Target, a LytTR family transcriptional regulator from Mycoplasmatota (possibly a single domain of it): MKIKINVLEELDDIEVIIQAKEISSEVKNIERFISLYDVSFQVKKDQRNFTISPREVYYVDAVDHDVFIYTKDDVYETSYKLYQLEEMFSSLLLRVNKNTLVNIKKIDSFKSSLNGRMEAELKNKDKIVISRMYVSKLKEALKGEYR

Starting design, a 71-residue minibinder: QDEEEEEEDEEDLAIMMQMLAEEARELLERFAAAGNGGGGAASRREIRRSMRRLMRRARFFFRRLERFLRR

Structure prediction before any mutation:
Amino acid sequence: MKIKINVLEELDDIEVIIQAKEISSEVKNIERFISLYDVSFQVKKDQRNFTISPREVYYVDAVDHDVFIYTKDDVYETSYKLYQLEEMFSSLLLRVNKNTLVNIKKIDSFKSSLNGRMEAELKNKDKIVISRMYVSKLKEALKGEYR
Amino acid sequence: QDEEEEEEDEEDLAIMMQMLAEEARELLERFAAAGNGGGGAASRREIRRSMRRLMRRARFFFRRLERFLRR
């Protein structure tokens, strides 16, 4: 993949042009990732509101009515439900069990575990269990990332 | 959603518990190494960061376990 940067003074904002022989899954993944560049959403920590990018998210855990957003070093809460975040950020966050979404770009390594499950280690060293039902979907998503 | 989900939750929780135990063991080993004269300010900062992360993950795990037991 080649990257060219052209400075055109008449432009009001960044333009991204993807040139390829065909629209492949790789092209679609790049498009989706770029489309998240300007997106942010509101989270809370210690009764303060913050705005973060979905690209900062490592994983999301839900328990009861609380939804926790884990970044590299911090934990935030959000009023979004797990399914809403899954829909909003489907190009980045993948469900790996009924309570957890993971950012596939933040997975460092993974291995098989008991009873058809997998264990993933994230780049911040946190470890996540991937439930049996979700292993196939994760493997499909990772084929695009670890070829 | 009923029987399979509860079964997967229990097995997932067991794996999470084993993960947390392993992380705690690794942290204790690093703490022991730092106490034997191998620790500097950077090593202590890393240990504190790892401890805080472990505590957050453990708190989440116990909340999930409590929810599972309440079902």
């Amino acid at each position: 993949m080649k990257i060219k940067i052209n400075v055109l003074e008449e432009l009001d904002d960044i333009e991204v042009i993807i040139q390829a022989k065909e629209i492949s899954s790789e092209v679609k993944n790049i498009e989706r990732f770029i489309s998240l560049y300007d997106v942010s959403f509101q989270v809370k920590k210690d009764q303060r509101n913050f705005t973060i990018s979905p690209r900062e998210v490592y994983y999301v855990d839900a328990v009861d009515h609380d939804v926790f957003i884990y970044t590299k070093d911090d934990v935030y809460e959000t009023s979004y439900k797990l399914y809403q975040l899954e829909e909003m950020f489907s190009s980045l966050l993948l469900r790996v069990n009924k309570n957890t979404l993971v950012n596939i770009k933040k997975i460092d390594s993974f291995k098989s575990s008991l009873n058809g499950r997998m264990e993933a280690e994230l780049k911040n060293k946190d470890k996540i269990v991937i439930s049996r039902m979700y292993v196939s979907k994760l493997k499909e998503a990772l084929k695009g990332e670890y070829r | 959603q009923d029987e399979e989900e509860e079964e997967e939750d229990e097995e997932d929780l067991a794996i999470m518990m084993q993960m947390l135990a392993e992380e705690a063991r690794e942290l204790l080993e690093r703490f022991a190494a730092a106490g034997n004269g191998g620790g500097g300010a950077a090593s202590r900062r890393e240990i504190r960061r790892s401890m805080r992360r472990l505590m957050r993950r453990a708190r989440f795990f116990f909340r999930r376990l409590e929810r599972f037991l309440r079902r």

Every structure and binding outcome described here came from prediction, and nothing was measured.

## Candidate 1: F60V

F60V, in the binder's second helix, was expected to leave affinity about the same. F60 had rested against the target's strand residues D61, A62 and V63. The smaller valine gave up A62 but reached F68, suggesting that this patch did not require an aromatic ring. The starting design remained the running best.

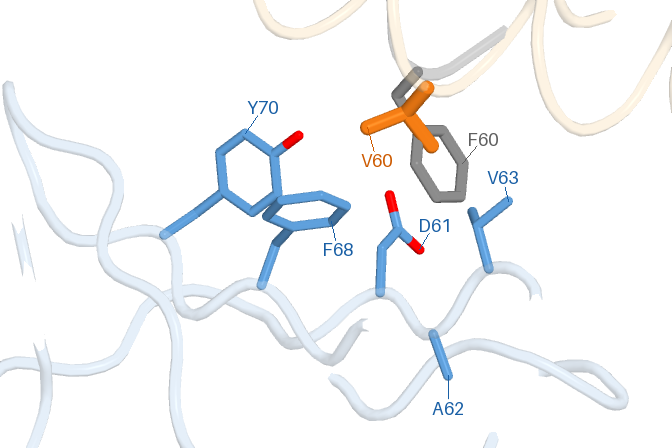
F60V beside the target's D61, A62, V63 and F68, with the old side chain gray, the new one orange and target residues blue. In every panel, a dashed line is a polar contact in that particular model; the discussion ignores those that don't recur across predictions.

## Candidate 2: Q18R and R56H

Together, Q18R in helix 1 and R56H in helix 2 were expected to enhance affinity. Q18 had no lasting contact, whereas arginine just reached the target's oppositely charged E119. H56 lost arginine's hydrogen bond to the target's D73 backbone, kept V75 and added Y70, a plausible partner for its ring. Neither substitution was tested alone, and both were carried forward in the new running best.

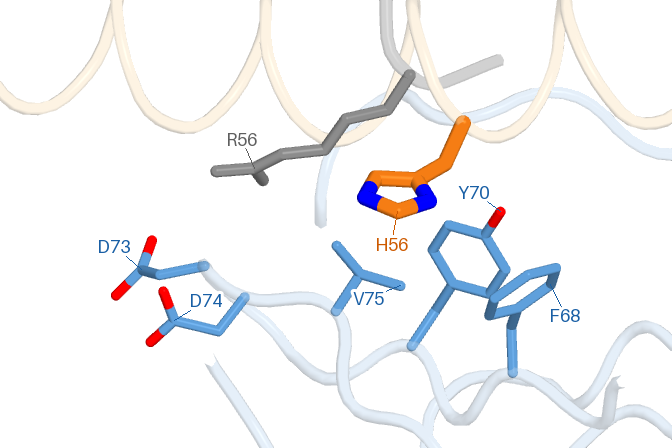
R56H near the target's Y70, D73 and V75.

## Candidate 3: R49I

By the model, R49I in helix 2 made binding neither more nor less likely. Isoleucine still touched the target's loop residue D73 but could not keep arginine's salt bridge to it, so that charge pair appeared dispensable. R49 stayed.

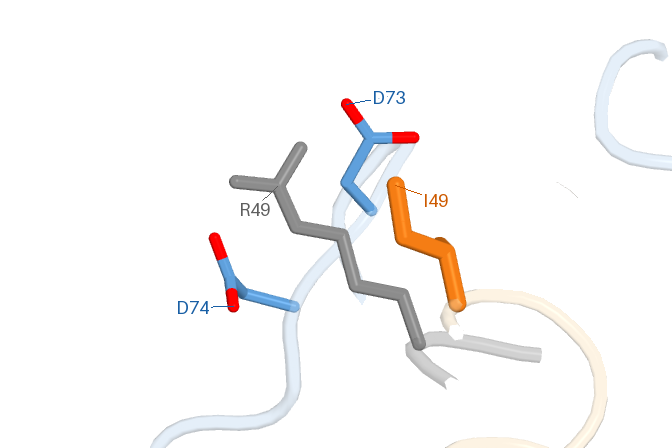
R49I next to the target's D73 and D74.

## Candidate 4: E23I and R63N

Combining E23I in helix 1 with R63N in helix 2 barely altered predicted affinity. E23 had hydrogen-bonded to the target's K127 backbone while lying near the like-charged D126; isoleucine made no persistent contact. N63 stayed against the target's V63 and replaced a salt bridge to D64 with a hydrogen bond. Gains and losses may have cancelled, and neither substitution was kept.

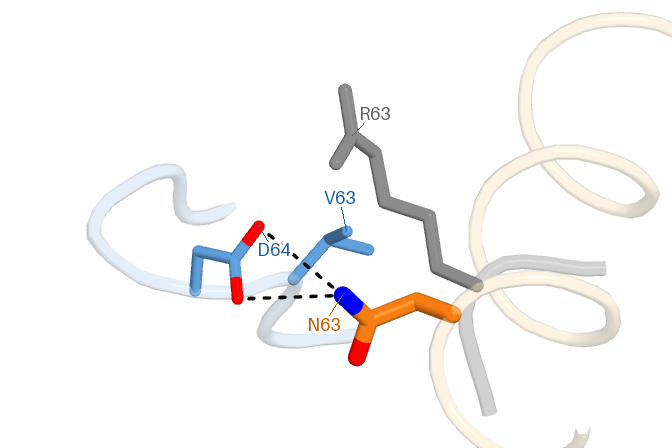
R63N with the target's V63 and D64.

## Candidate 5: R57M

R57M, in helix 2, was expected to reduce affinity sharply and was discarded. R57 had lain against the target's Y70 and hydrogen-bonded to the K127 backbone. Methionine is long and flexible but lacks arginine's charge and hydrogen-bond donors, which probably mattered here. The complex was too uncertain to reveal any new contacts.

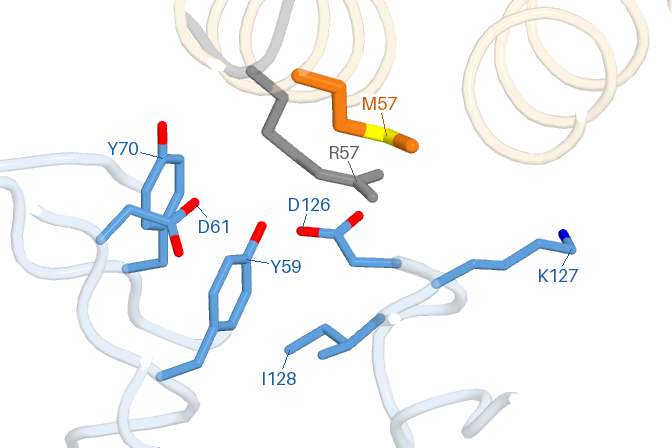
R57M, laid onto the earlier design's pose, among the target's Y59, D61, Y70 and K127.

## Candidate 6: D9G

Predicted affinity held steady with D9G, early in helix 1. Glycine removed a salt bridge to the target's R117 and offered nothing in its place. The binder's E11 and D12 lay nearby and may have supplied enough negative charge. The running best was unchanged.

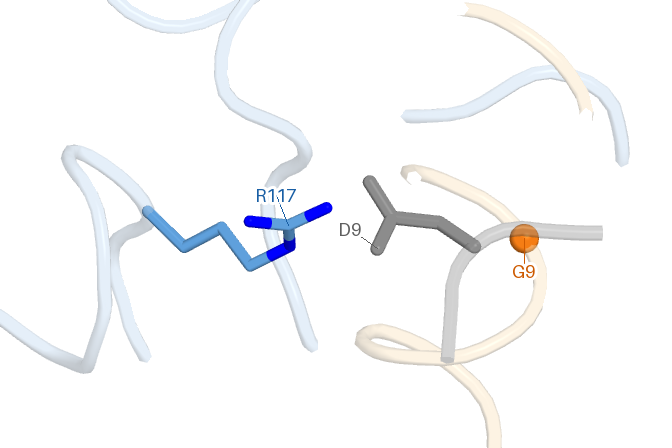
D9G near the target's R117.

## Candidate 7: E8D and E23I

The helix 1 pair E8D and E23I was about as likely to bind as the running best, by the model. E8 had only grazed the target's K98, while D8 formed salt bridges with R117 and R132 and a backbone hydrogen bond to R117. I23 shed glutamate's hydrogen bond and nearby like charge, and merely brushed the target's K127. The added charge pairs brought no net benefit, and the pair was set aside.

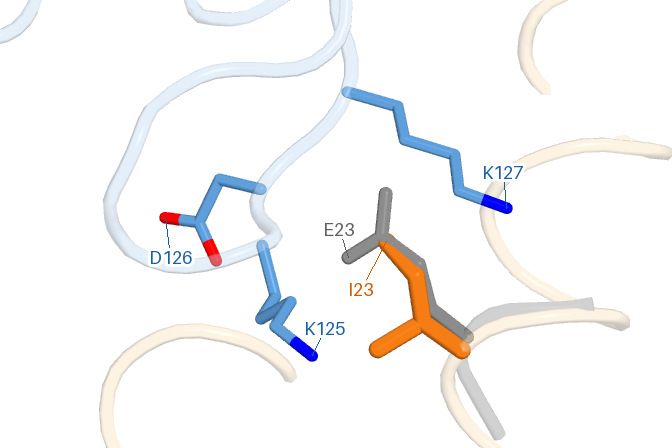
E23I alongside the target's K125, D126 and K127.

## Candidate 8: M19E

M19E, midway along helix 1, made the design far less likely to bind, by the model. M19 had stretched across the target's strand residues E119, K127, I128 and V129. Glutamate would put a negative charge against a partly nonpolar surface and beside E119, a likely reason for the drop, although no reliable pose emerged to confirm it. M19 was retained.

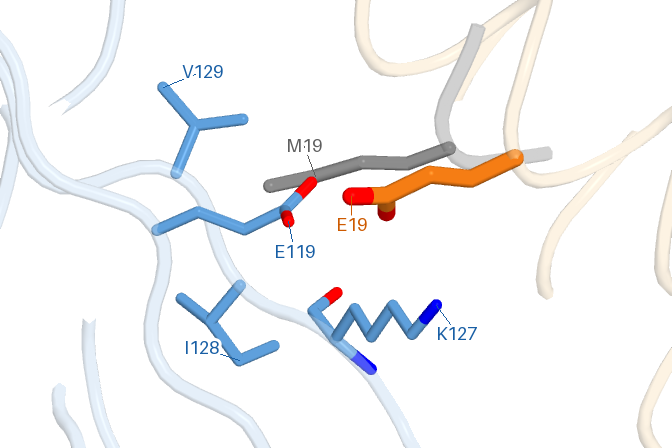
M19E with the target's E119, K127, I128 and V129.

## Candidate 9: R57F and R63F

A large loss of affinity was predicted for R57F with R63F, both in helix 2. Phenylalanine could supply neither R57's hydrogen bond to the target's K127 backbone nor R63's salt bridge to D64, and the model could not place the binder with confidence. The earlier R57M result suggested that losing R57 could suffice, leaving the effect of R63F unknown. Both arginines stayed.

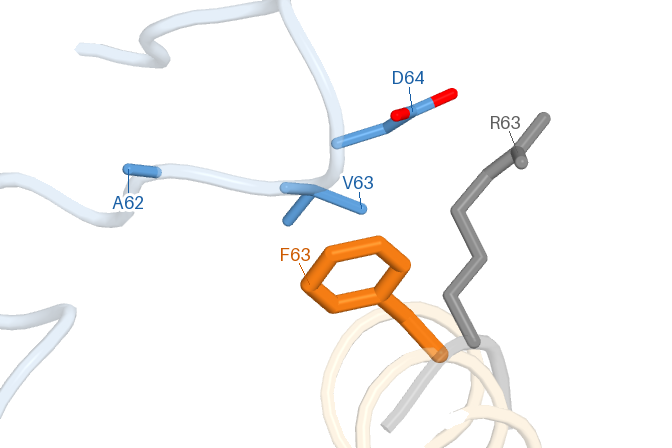
R63F beside the target's A62, V63 and D64.

## Candidate 10: M19L and R53I

M19L in helix 1 and R53I in helix 2 were expected to have little joint effect on affinity. Leucine kept the target's E119 and K127 but lost I128 and V129; unlike glutamate, it preserved the position's nonpolar character. I53 still touched the target's Y70, D73 and D74, without arginine's D126 salt bridge or its hydrogen bonds to the K72, D73 and N124 backbones. A new salt bridge from binder R52 to target D74 may have compensated. Neither substitution was adopted.

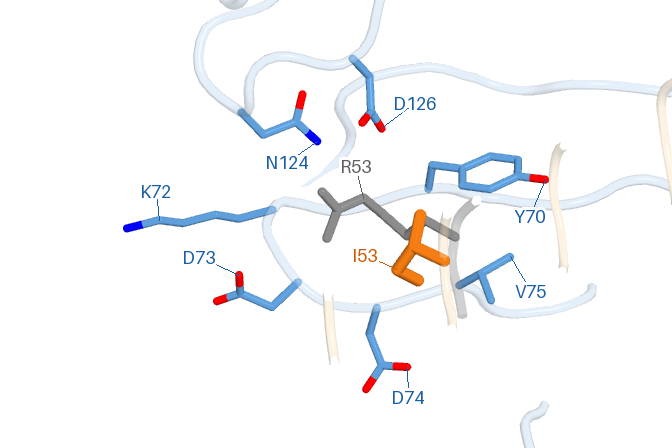
R53I among the target's Y70, K72, D73, D74, N124 and D126.

## Candidate 11: E23V

On its own, E23V in helix 1 was expected to enhance affinity, and it joined the running best. Valine lost the hydrogen bond to the target's K127 backbone but stayed against that residue and removed the negative charge near D126. Binder E22 also gained a salt bridge to K127. The E23I candidates had shared that charge removal and salt bridge without improving, so valine's closer contact with K127 may have mattered, or their accompanying substitutions masked a gain.

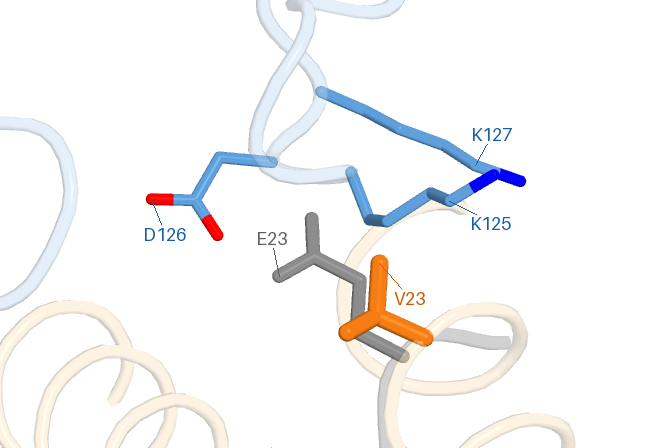
E23V next to the target's K125, D126 and K127.

## Candidate 12: F60V

In the updated design, F60V in helix 2 made binding more likely, by the model, and was carried forward. Valine kept the target's V63 and F68 while releasing D61 and A62. Binder R64 then hydrogen-bonded to the A62 backbone and formed a salt bridge with D61, which binder R57 gave up. The smaller side chain may have made room for R64. Since the same substitution had been neutral in the starting design, its benefit apparently depended on the intervening changes.

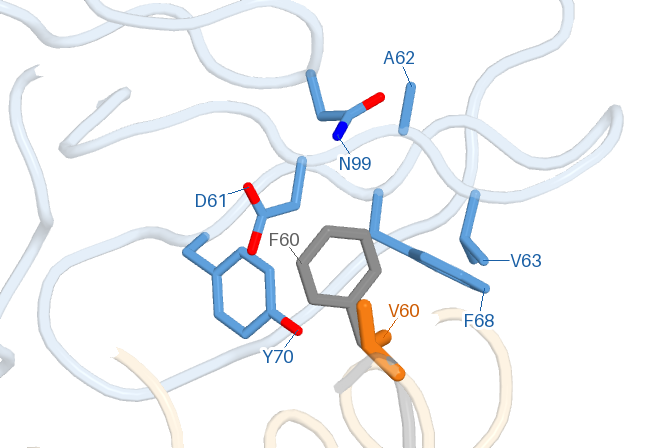
F60V with the target's D61, A62, V63 and F68.

## Candidate 13: D12F and R49Q

D12F in helix 1, together with R49Q in helix 2, was expected to reduce affinity and was dropped. F12 traded aspartate's salt bridge to the target's R117 and hydrogen bond to S131 for packing against N97 and V129. Q49 still touched the target's D73, without a salt bridge. Because R49I had tolerated that same loss, D12F was the likelier cause, though it was not isolated.

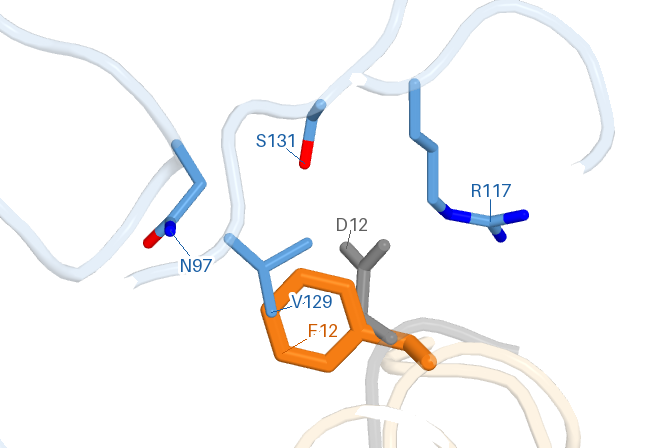
D12F among the target's N97, R117, V129 and S131.

## Candidate 14: R64K

The model saw little difference in affinity with R64K in helix 2. Lysine preserved the salt bridge to the target's D61 and the contact with V63, but lost N99 and the hydrogen bond to the A62 backbone. Those additional contacts seemed unnecessary, and the running best stood.

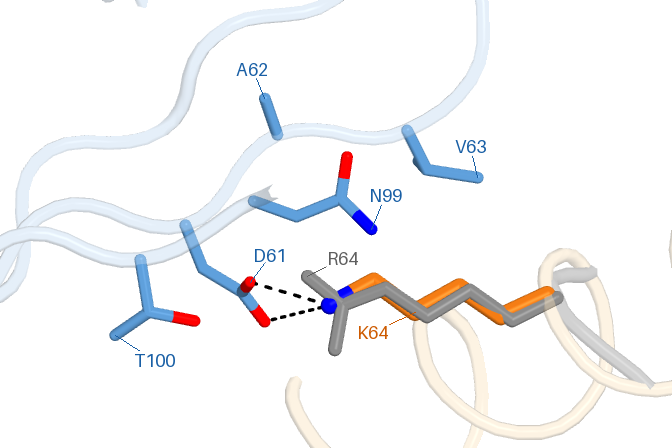
R64K near the target's D61, A62, V63 and N99.

## Candidate 15: Q1M

Q1M, at the binder's N-terminus, left expected affinity essentially unchanged. Neither side chain engaged the target consistently, so methionine's greater hydrophobicity had no evident use. It was not kept.

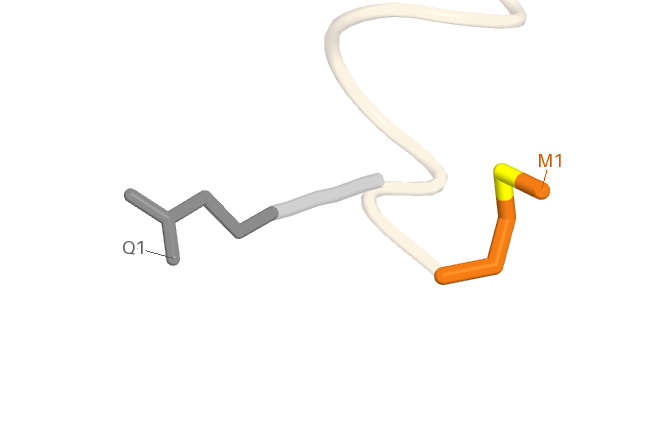
Q1M, with the old binder laid onto the new pose and no target residue close enough to draw.

## Candidate 16: E26D and R53Y

With E26D in helix 1 and R53Y in helix 2, the design was much less likely to bind, by the model. The shorter D26 lost the salt bridge to the target's K127. Y53 gave up the D126 salt bridge but lay against the target's Y70, D73, D74, V75 and D126, hydrogen-bonding to N124, D126 and the T71 backbone. Earlier candidates had tolerated losing either salt bridge, so the contacts did not readily explain the drop. Both substitutions were discarded.

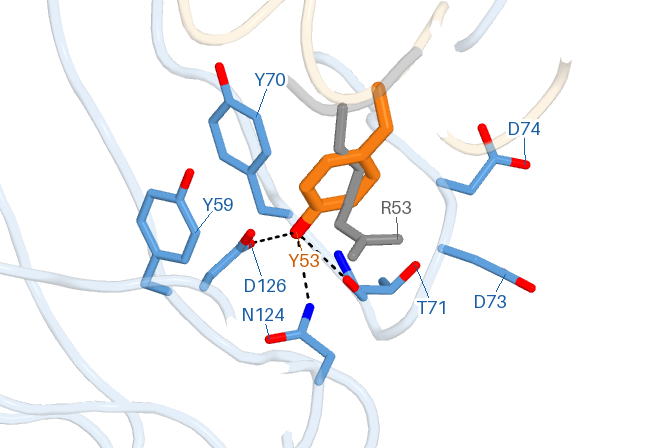
R53Y among the target's Y70, T71, D73, D74, N124 and D126.

## Candidate 17: E22F and R67A

E22F in helix 1 plus R67A in helix 2 was expected to reduce affinity greatly. F22 replaced a salt bridge to the target's K127 with packing against E119, K127 and V129. A67 lost the salt bridge to the target's D64 and scarcely reached it. Binder E5 and D9 also lost their pairing with target K98. The ring apparently could not offset the lost charge pairs, but neither substitution could be singled out, and neither was kept.

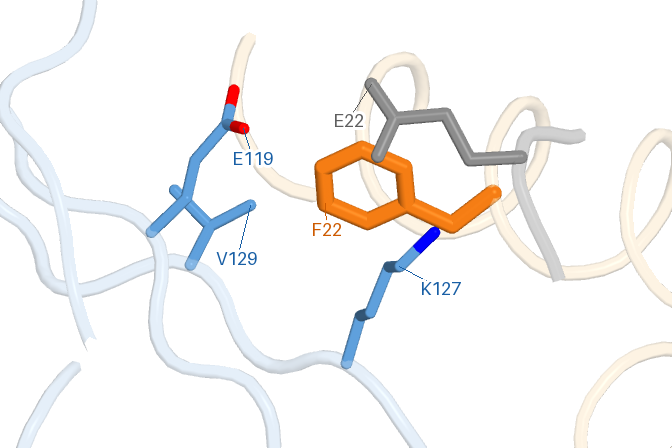
E22F by the target's E119, K127 and V129, with the old binder laid onto the new pose.

## Candidate 18: E11Y and D12G

Predicted affinity fell with the adjacent helix 1 substitutions E11Y and D12G. Y11 kept a hydrogen bond to the target's N115 and lay against L114 and R117, but could not form a salt bridge. G12 lost its R117 salt bridge and S131 hydrogen bond, only skimming the target's V129. As with D12F, stripping negative charge from around R117 was a plausible cause. Both acidic residues stayed.

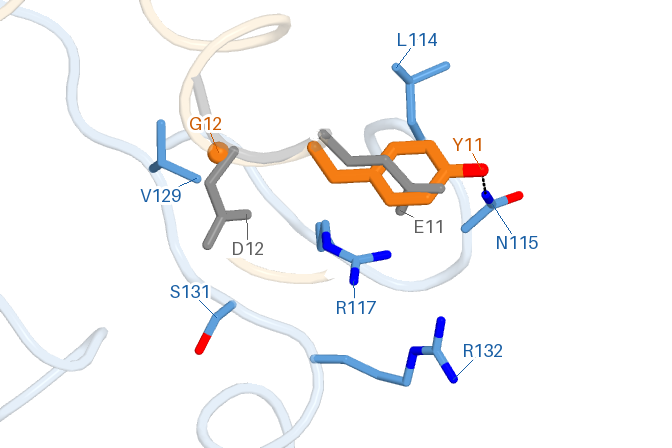
E11Y and D12G with the target's L114, N115, R117, V129 and S131.

## Candidate 19: R64I

R64I, in helix 2, was expected to preserve affinity at about the same level and was not adopted. Isoleucine touched the target's V63 and N99 but lost the D61 salt bridge and A62 backbone hydrogen bond. Position 64 therefore seemed not to need a charge, which also weakened the idea that R64's polar contacts explained the gain from F60V.

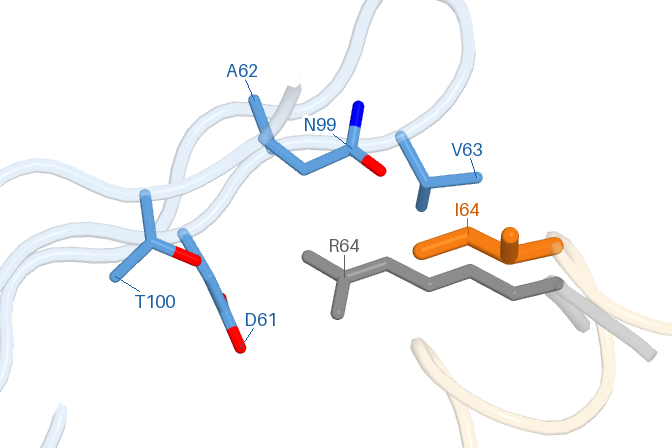
R64I beside the target's D61, A62, V63 and N99.

## The final design and the target's preferences

The best design overall was candidate 12, carrying Q18R, E23V, R56H and F60V. Its interface was confidently modelled, and it was expected to bind far better than the starting design.

Final sequence: QDEEEEEEDEEDLAIMMRMLAEVARELLERFAAAGNGGGGAASRREIRRSMRRLMHRARVFFRRLERFLRR

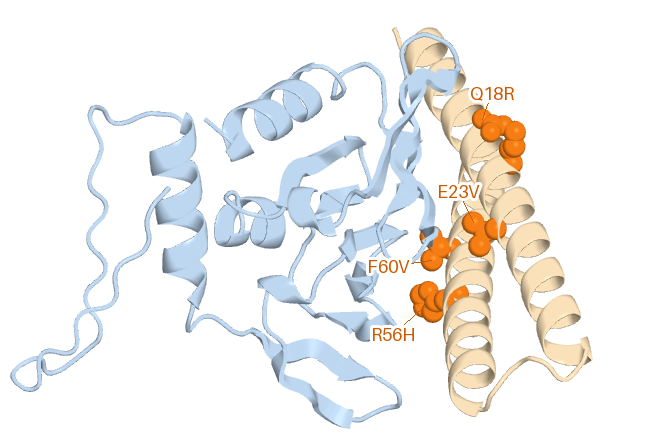
The final complex, with the target pale blue, the binder pale orange and side chains that differ from the start as orange spheres.

Along helix 1, the predictions favored a nonpolar residue at binder position 19, over the target's K127, I128 and V129, and valine at 23, against K127. They also supported acidic residues facing the target's R117, especially binder D12, although that evidence came from paired substitutions.

Along helix 2, they favored arginine at 57, hydrogen-bonded to the target's K127 backbone, and, once the other changes were present, valine at 60 against V63 and F68. Binder R18, near the target's E119, and H56, against Y70, were favored as a pair. Binder positions 1, 9, 49 and 64 tolerated the changes tried.

The predictions argued most clearly against glutamate at 19 and a nonpolar replacement for R57. They also supported keeping binder E22 and E26 facing the target's K127, R53 facing D126, and R67 facing D64, without establishing each one's contribution. Every candidate that swapped a charged interface residue for phenylalanine or tyrosine was predicted to bind less well, even where the ring added contacts.